The target is a DUF4365 domain-containing protein from Chromobacteriaceae.

Target sequence: MTAWRLVAYKQLNARQKENYNFQKLAAALADYGFNCLRLTDDWEGADFIACHVDGQTFLKVQLKGRLAFDRKYCGKNIHIAFRDGDHFYLYPHDVLLNDVMALGLVKGSDSWEQKGTYHFSSLSQKQLNLLRPYRIAPYRR

Starting nanobody, numbered sequentially along the chain: QVQLQESGGGLVQAGGSLRLSCAASGNAVIFINMGWYRQAPGKEREFVAAITGDGSTSYADSVKGRFTISRDNAKNTVYLQMNSLKPEDTAVYYCASLLVGYWGQGTQVTVSS

Predicted structure:
């Protein structure tokens, strides 16, 4: 018998972390009927398409390292997914952007006004509460 | 297509209760994370409550302890029990499929003083 060693997430390089997160996210979405198809190009800002077994629902998803917004996704029906700890979050970009702007964040910042991008370097409890509705819950328990 | 239909709105006196329902129908069975938003006249739509696929719930601070979200997966229906209603709760209430981004048509709730 071959015994495999666990590899800590922090030991992975950036591309390995991206692939790790995609596989884990796809596994979580599979419990909810999604088949995730990785894109070979940066097509329309999506890293993958999540296709539901209903044959009618398709999500264009960009995988990020953290909670982030980009003006180039506005109006594009793009979903953002990211990992925080043992949890994955999946949110419609424009919906959550509007929610955080209603709380007085993002709009007026230098990064948003000058570059059209905004990301959160860390998540406060208020931001975690805002994100909880968009948490992909583990199915098996 | 997922179709979301709210019901149960109406006029109620302050201190009263209402129960909203949101039935999901159509070809999609994406009843994973469901939620309620509301919009009062002249205000932006605001988050009210959510329930995740594993049954975990979240509430806006303004409704904690008064509102309860629940679901019946067999009926593809989510509920919002609203107790101790205040005039400030007056709004159109919208059901949403949060992860997918589908919205219902809304149901009016009016709380008179």
């Amino acid at each position: 018998m071959t015994a495999w060693r666990l590899v800590a997430y922090k030991q992975l390089n950036a591309r390995q972390k991206e692939n790790y997160n995609f596989q884990k996210l796809a596994a979580a979405l599979a419990d909810y009927g999604f088949n995730c198809l990785r894109l070979t190009d940066d097509w329309e800002g999506a890293d993958f398409i999540a296709c539901h077994v209903d044959g009618q629902t398709f999500l264009k998803v960009q995988l990020k390292g953290r909670l982030a917004f980009d003006r180039k996704y506005c109006g594009k029906n793009i979903h953002i997914a990211f990992r925080d700890g043992d949890h994955f979050y999946l949110y419609p970009h424009d919906v959550l952007l509007n929610d955080v702007m209603a709380l007085g964040l993002v709009k007026g910042s230098d990064s948003w006004e000058q570059k059209g991008t905004y990301h959160f370097s860390s998540l406060s409890q208020k931001q975690l509460n805002l994100l909880r509705p968009y948490r992909i819950a583990p199915y098996r328990r | 297509q997922v179709q979301l239909q709210e019901s149960g709105g109406g006029l109620v006196q302050a201190g009263g209760s209402l129960r909203l329902s949101c039935a999901a129908s159509g070809n999609a069975v994406i009843f994973i994370n469901m939620g309620w938003y509301r919009q009062a006249p002249g205000k932006e739509r605001e988050f009210v409550a959510a329930i995740t696929g594993d049954g975990s719930t979240s509430y806006a601070d303004s409704v904690k302890g008064r509102f309860t979200i629940s679901r019946d997966n067999a009926k593809n229906t989510v509920y919002l029990q609203m107790n101790s209603l205040k005039p400030e709760d007056t709004a159109v209430y919208y059901c949403a499929s949060l992860l997918v981004g589908y919205w219902g048509q809304g149901t009016q709730v009016t709380v008179s003083s």

All structures and effects described here were predicted rather than measured, and real binding may differ.

The first variant, D54F, replaced a CDR2 aspartate that formed a salt bridge with target R135 and rested against A137. It was predicted to be very harmful. The phenylalanine lay against target R135, I136 and A137, but the salt bridge was gone, and binder L98 lost touch with target Y134. A bulky, uncharged ring probably suited this arginine-bearing loop less well than an acid did.

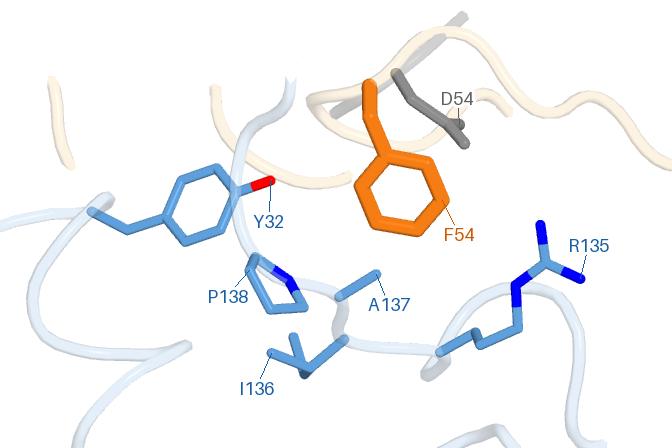
D54F, with the old side chain in gray, the new one in orange, and target residues including R135, I136 and A137 in blue. In every panel, a dashed line is a polar contact in that particular model; the text goes by what most predictions agree on, which may be fewer bonds.

In T52D+D54E+T57S+L99I, both threonines had only grazed target R132, while D54 had paired with R135. L99, in CDR3, had touched target L90 and Y134 and hydrogen-bonded through its backbone to H79. The predicted effect was neutral, and the starting design remained the baseline. D52 reached target A137, E54 paired with target R140 instead, and I99 added target I136, although binder L98 lost target Y134. Conserving the acid and the aliphatic side chain may have preserved the fit.

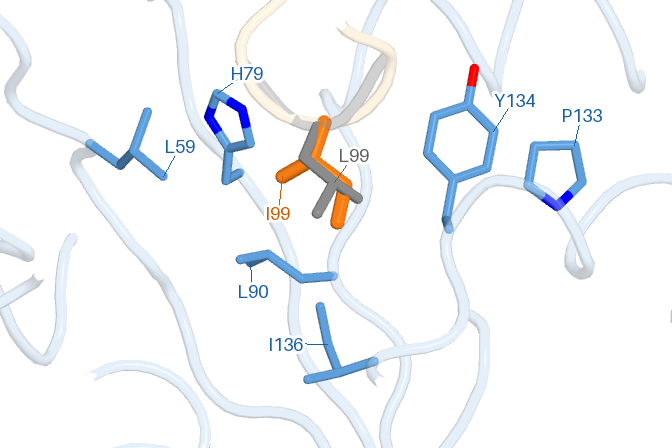
L99I among target H79, L90, Y134 and I136.

N27V+L98I+V100Y+G101A changed a leucine lying against target P133 and Y134, along with three residues in marginal contact. The predicted effect was strongly negative. I98 kept the leucine's partners, and Y100 met target F34, H52 and the backbone of Y32, but the binder shifted, parting its L99 from target H79 and Y134 and breaking its Y37 hydrogen bond to target D99. Making room for the tyrosine may have displaced CDR3, though no substitution was tested alone.

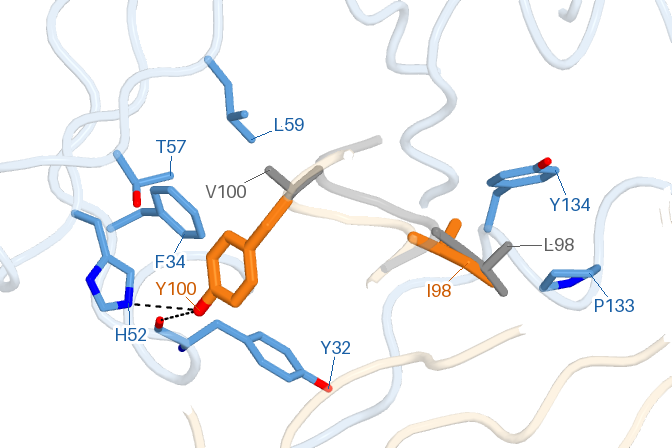
V100Y and L98I with target Y32, F34, H52, P133 and Y134.

G53D+S56V altered a glycine that brushed target Y32 and a serine hydrogen-bonded to target R135. The pair was predicted to be harmless but no improvement, and was not kept. V56 leaned on target R132 and binder W103 gained target V95, while binder N33 and D54 lost their bonds to target R135, and binder F47 left target P133. The new packing may have offset these losses, suggesting that the salt bridge itself was dispensable.

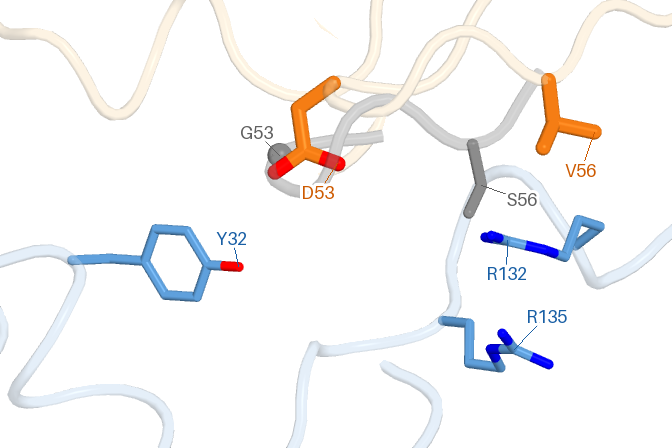
S56V and G53D near target Y32, R132 and R135.

L98E put a carboxylate in place of the CDR3 leucine that contacted target P133 and Y134. This was predicted to be severely harmful, and the binder could no longer be placed reliably on the target. The likely reason was the cost of stripping water from a charge beside proline and tyrosine rings that offered no countercharge.

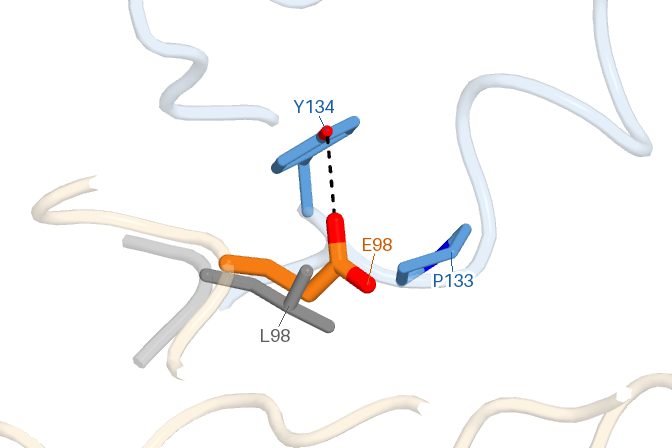
L98E beside target P133 and Y134.

In N33R+G101Y, the CDR1 asparagine had hydrogen-bonded to the target backbone at P133 and R135, whereas the glycine had scarcely reached target P92. The predicted effect was again strongly negative, with no dependable binding geometry. A short amide can both donate and accept hydrogen bonds along a backbone, which arginine probably could not reproduce, although the added tyrosine may also have interfered.

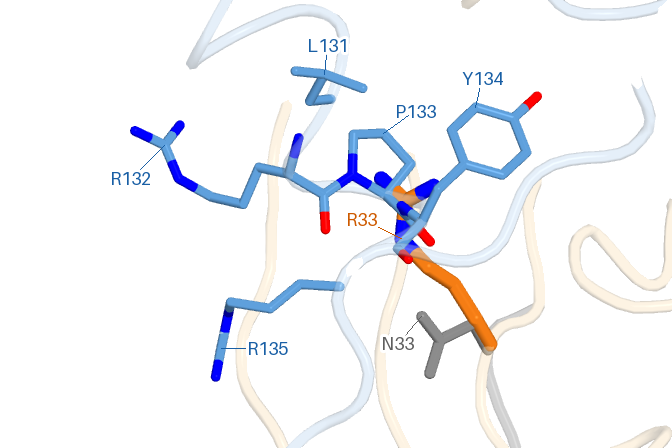
N33R, laid onto the earlier design's pose, near target P133, Y134 and R135.

A28I enlarged a CDR1 residue that had no consistent contact with the target. Its predicted effect was neutral, and the baseline stood. The isoleucine found no steady partner either, which may explain the indifference. Elsewhere, binder Y37 lost its hydrogen bonds, binder L99 traded target Y134 for I136, and new packing appeared at target F34 and R132.

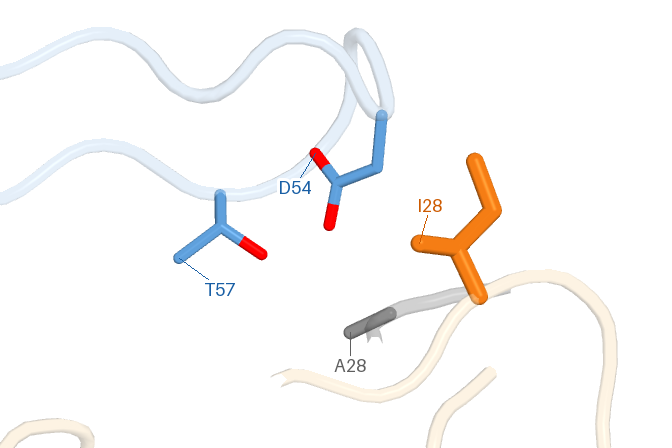
A28I with target D54 and T57.

I30R+L98W+L99P+Y102G replaced an isoleucine touching target H52, the two leucines covering target L90, P133 and Y134, and a tyrosine skimming target T57. The combination was predicted to be very harmful, and no trustworthy complex emerged. Proline lacks a backbone NH and restricts loop shape, so it may have disrupted the bond to target H79, but crowding by tryptophan was also plausible.

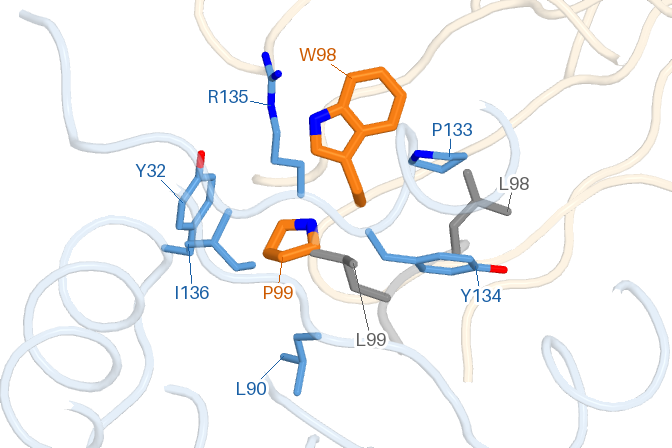
L99P and L98W with target L90, P133, Y134 and I136.

I30N+T52Q exchanged the isoleucine on target H52 and a threonine at the fringe of target R132 and R135. The predicted effect was negative. Q52 hydrogen-bonded to target R135 and the backbone of R132, and binder S58 also met R132, but N30 made no lasting contact. The new polar bonds, which compete with water, perhaps failed to repay the lost packing or the cost of ordering a flexible glutamine.

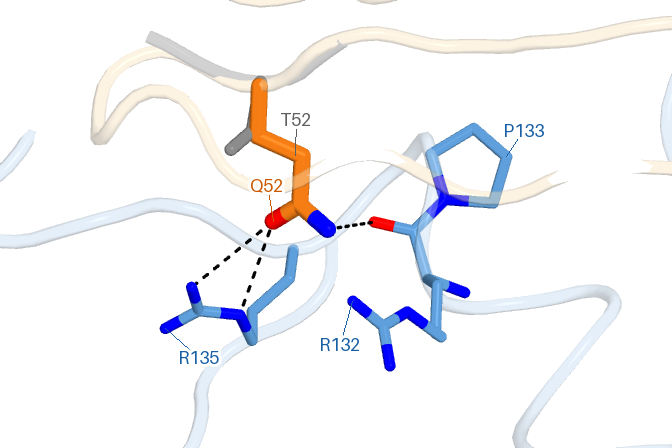
T52Q beside target R132, P133 and R135.

G101N gave a side chain to the CDR3 glycine that had only brushed target P92. It was predicted to be helpful, and this variant became the baseline. The asparagine settled against P92. As the sole substitution it accounted for the gain, probably by filling a small space, and perhaps also by making the loop less flexible.

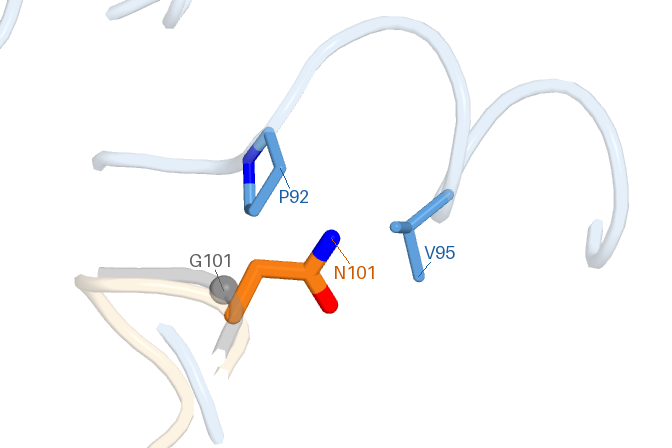
G101N near target P92 and V95.

S58T+L99I was made on this new baseline, in which S58 touched target R132, and L99 touched target L90 and I136 while bonding to H79. The predicted effect was positive, and both substitutions were carried forward. Those contacts persisted, I99 added target Y134, and the backbone of binder D54 bonded to target Y32. Isoleucine may have fitted the hydrophobic patch more fully, but it had also appeared in a neutral variant, and its share could not be separated from the threonine's.

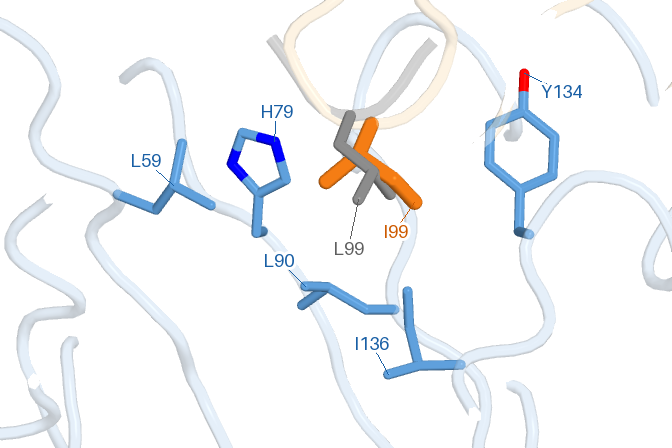
L99I surrounded by target L59, H79, L90, Y134 and I136.

N33I+G53F+D54S+L98Y changed the asparagine bonded to the target backbone, the glycine near target Y32 and Y139, the aspartate paired with target R135, and the leucine on target P133 and Y134. Together they were predicted to be highly harmful, leaving the binder without a reliable placement. Isoleucine cannot make the asparagine's side-chain hydrogen bonds, and the two new rings may have added crowding.

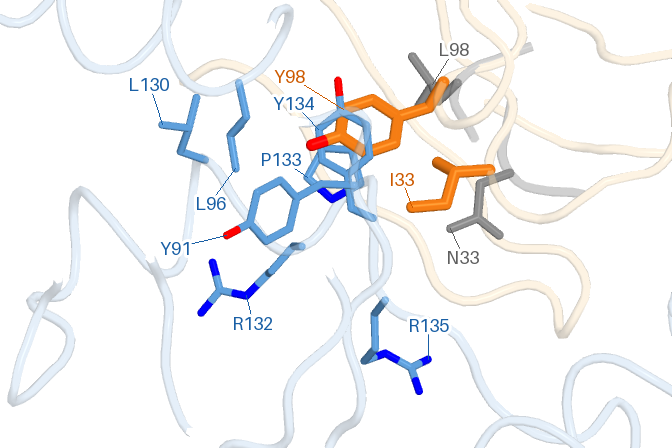
N33I and L98Y, superimposed on the earlier design's pose, with target P133, Y134 and R135.

A50T+G53N enlarged two small CDR2 residues, the alanine against target P133 and the glycine just reaching target Y32 and Y139. A large negative effect was predicted. T50 still met P133, and N53 only grazed Y32. Despite gains at target R132 and P92, binder F47 lost target P133, and binder D54 lost its bonds to target Y32 and R135. The branched threonine may have been too large for the space around the proline, though the asparagine could have contributed.

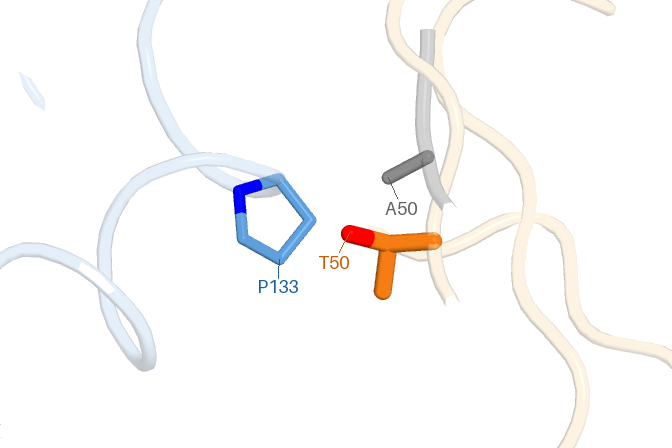
A50T against target P133.

N33T+A50R altered two residues that both met target P133, the asparagine through hydrogen bonding and the alanine through packing. This variant was predicted to be very harmful and gave no credible bound arrangement. Threonine was possibly too short to reach the target backbone, and arginine too large to sit beside the proline.

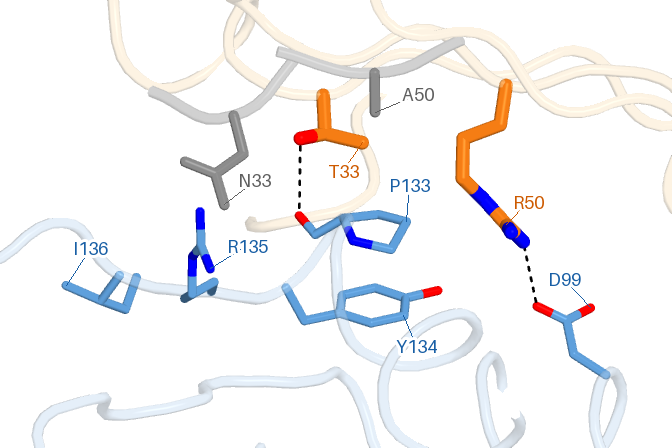
N33T and A50R with target D99, P133, Y134 and R135.

In I30W+N33M+G53L+I99V, I30 had touched target H52 and T57, N33 had held the target backbone, G53 had bordered target Y32, and I99 had covered target L90, Y134 and I136. The predicted effect was sharply negative, and the binder's position became uncertain. Loss of the amide at position 33 was again a plausible cause, although the smaller valine and the added bulk elsewhere could not be excluded.

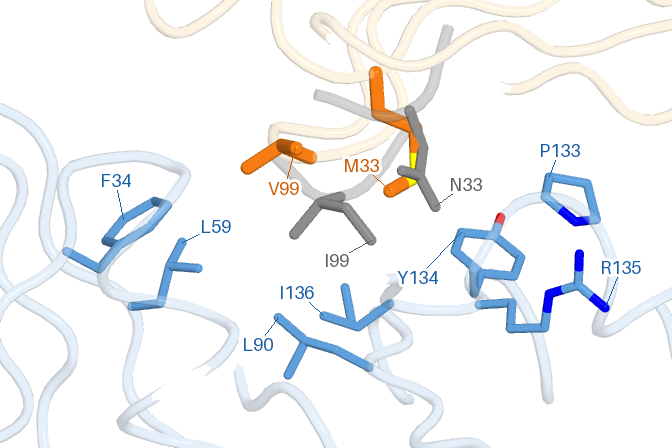
I99V and N33M near target L90, P133, Y134, R135 and I136.

V29Q+V100I replaced one valine resting on target H52 and another in glancing contact with target T57 and L59. The substitutions were predicted to be harmless, without benefit, and the baseline was unchanged. Each new residue kept its predecessor's contacts, suggesting that these positions had room for a somewhat longer side chain.

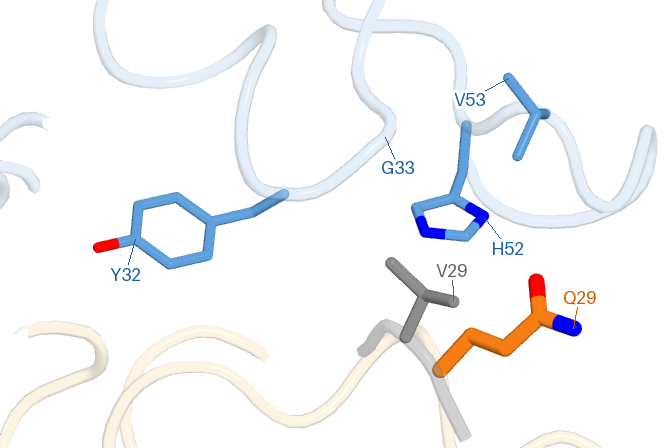
V29Q beside target Y32, H52 and V53.

A28P+I30L+G53S+V100I involved an alanine with no steady partner, the isoleucine on target H52 and T57, the glycine bordering target Y32 and Y139, and the valine grazing target T57 and L59. The set was predicted to be helpful and was kept. S53 packed against and hydrogen-bonded to target Y32, and I100 reached target F34, while P28 and L30 made no consistent contact. Binder Y37 regained its bonds to target D99 and Y134, though binder D54 and S56 lost hydrogen bonds to target Y32 and R135, respectively. The small hydroxyl and the added nonpolar contact may explain the gain, but neither was isolated.

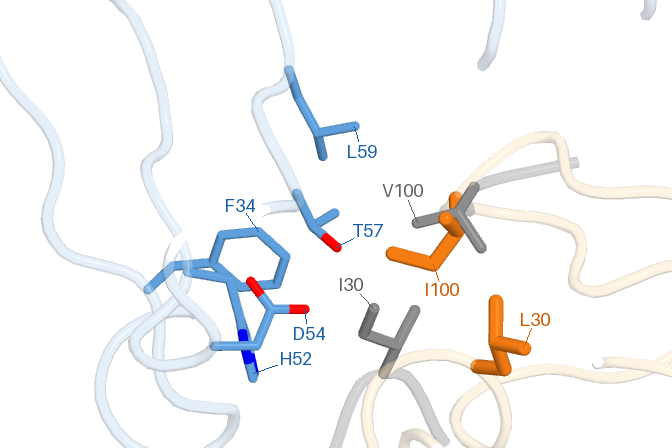
V100I and I30L with target F34, H52, T57 and L59.

That variant was the best overall. It carried A28P+I30L+G53S+S58T+L99I+V100I+G101N, its interface was modelled with confidence, and the predicted effect relative to the starting design was strongly positive.

Final sequence: QVQLQESGGGLVQAGGSLRLSCAASGNPVLFINMGWYRQAPGKEREFVAAITSDGSTTYADSVKGRFTISRDNAKNTVYLQMNSLKPEDTAVYYCASLIINYWGQGTQVTVSS

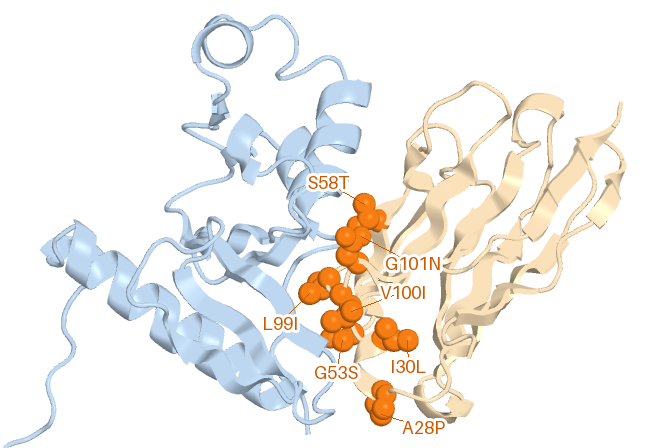
The whole final complex, with the target in pale blue, the binder in pale orange, and side chains that differ from the start as orange spheres.

Overall, the predictions favored a binder that gripped the target loop from P133 to A137 and covered the nonpolar surface beside it. Binder N33 supplied a short amide for that loop's backbone, and every variant replacing it fared much worse, although each carried other substitutions. Binder F47, a small A50 and T58 surrounded target P133. Aliphatic side chains at binder positions 98 and 99 covered target Y134, with I99 also touching target L90 and bonding through its backbone to H79. An acid at binder position 54 suited the nearby target arginines, and framework Y37 bonded to target D99 and Y134.

Around this core, the predictions favored modest additions to the binder: asparagine at 101 against target P92 and, as part of a group, serine at 53 against target Y32 and isoleucine at 100 against target F34. They most clearly disfavored a negative charge at binder position 98 and a phenylalanine at 54. Less directly, they argued against enlarging position 50, placing aromatic rings at 98 or 100, or putting proline at 99.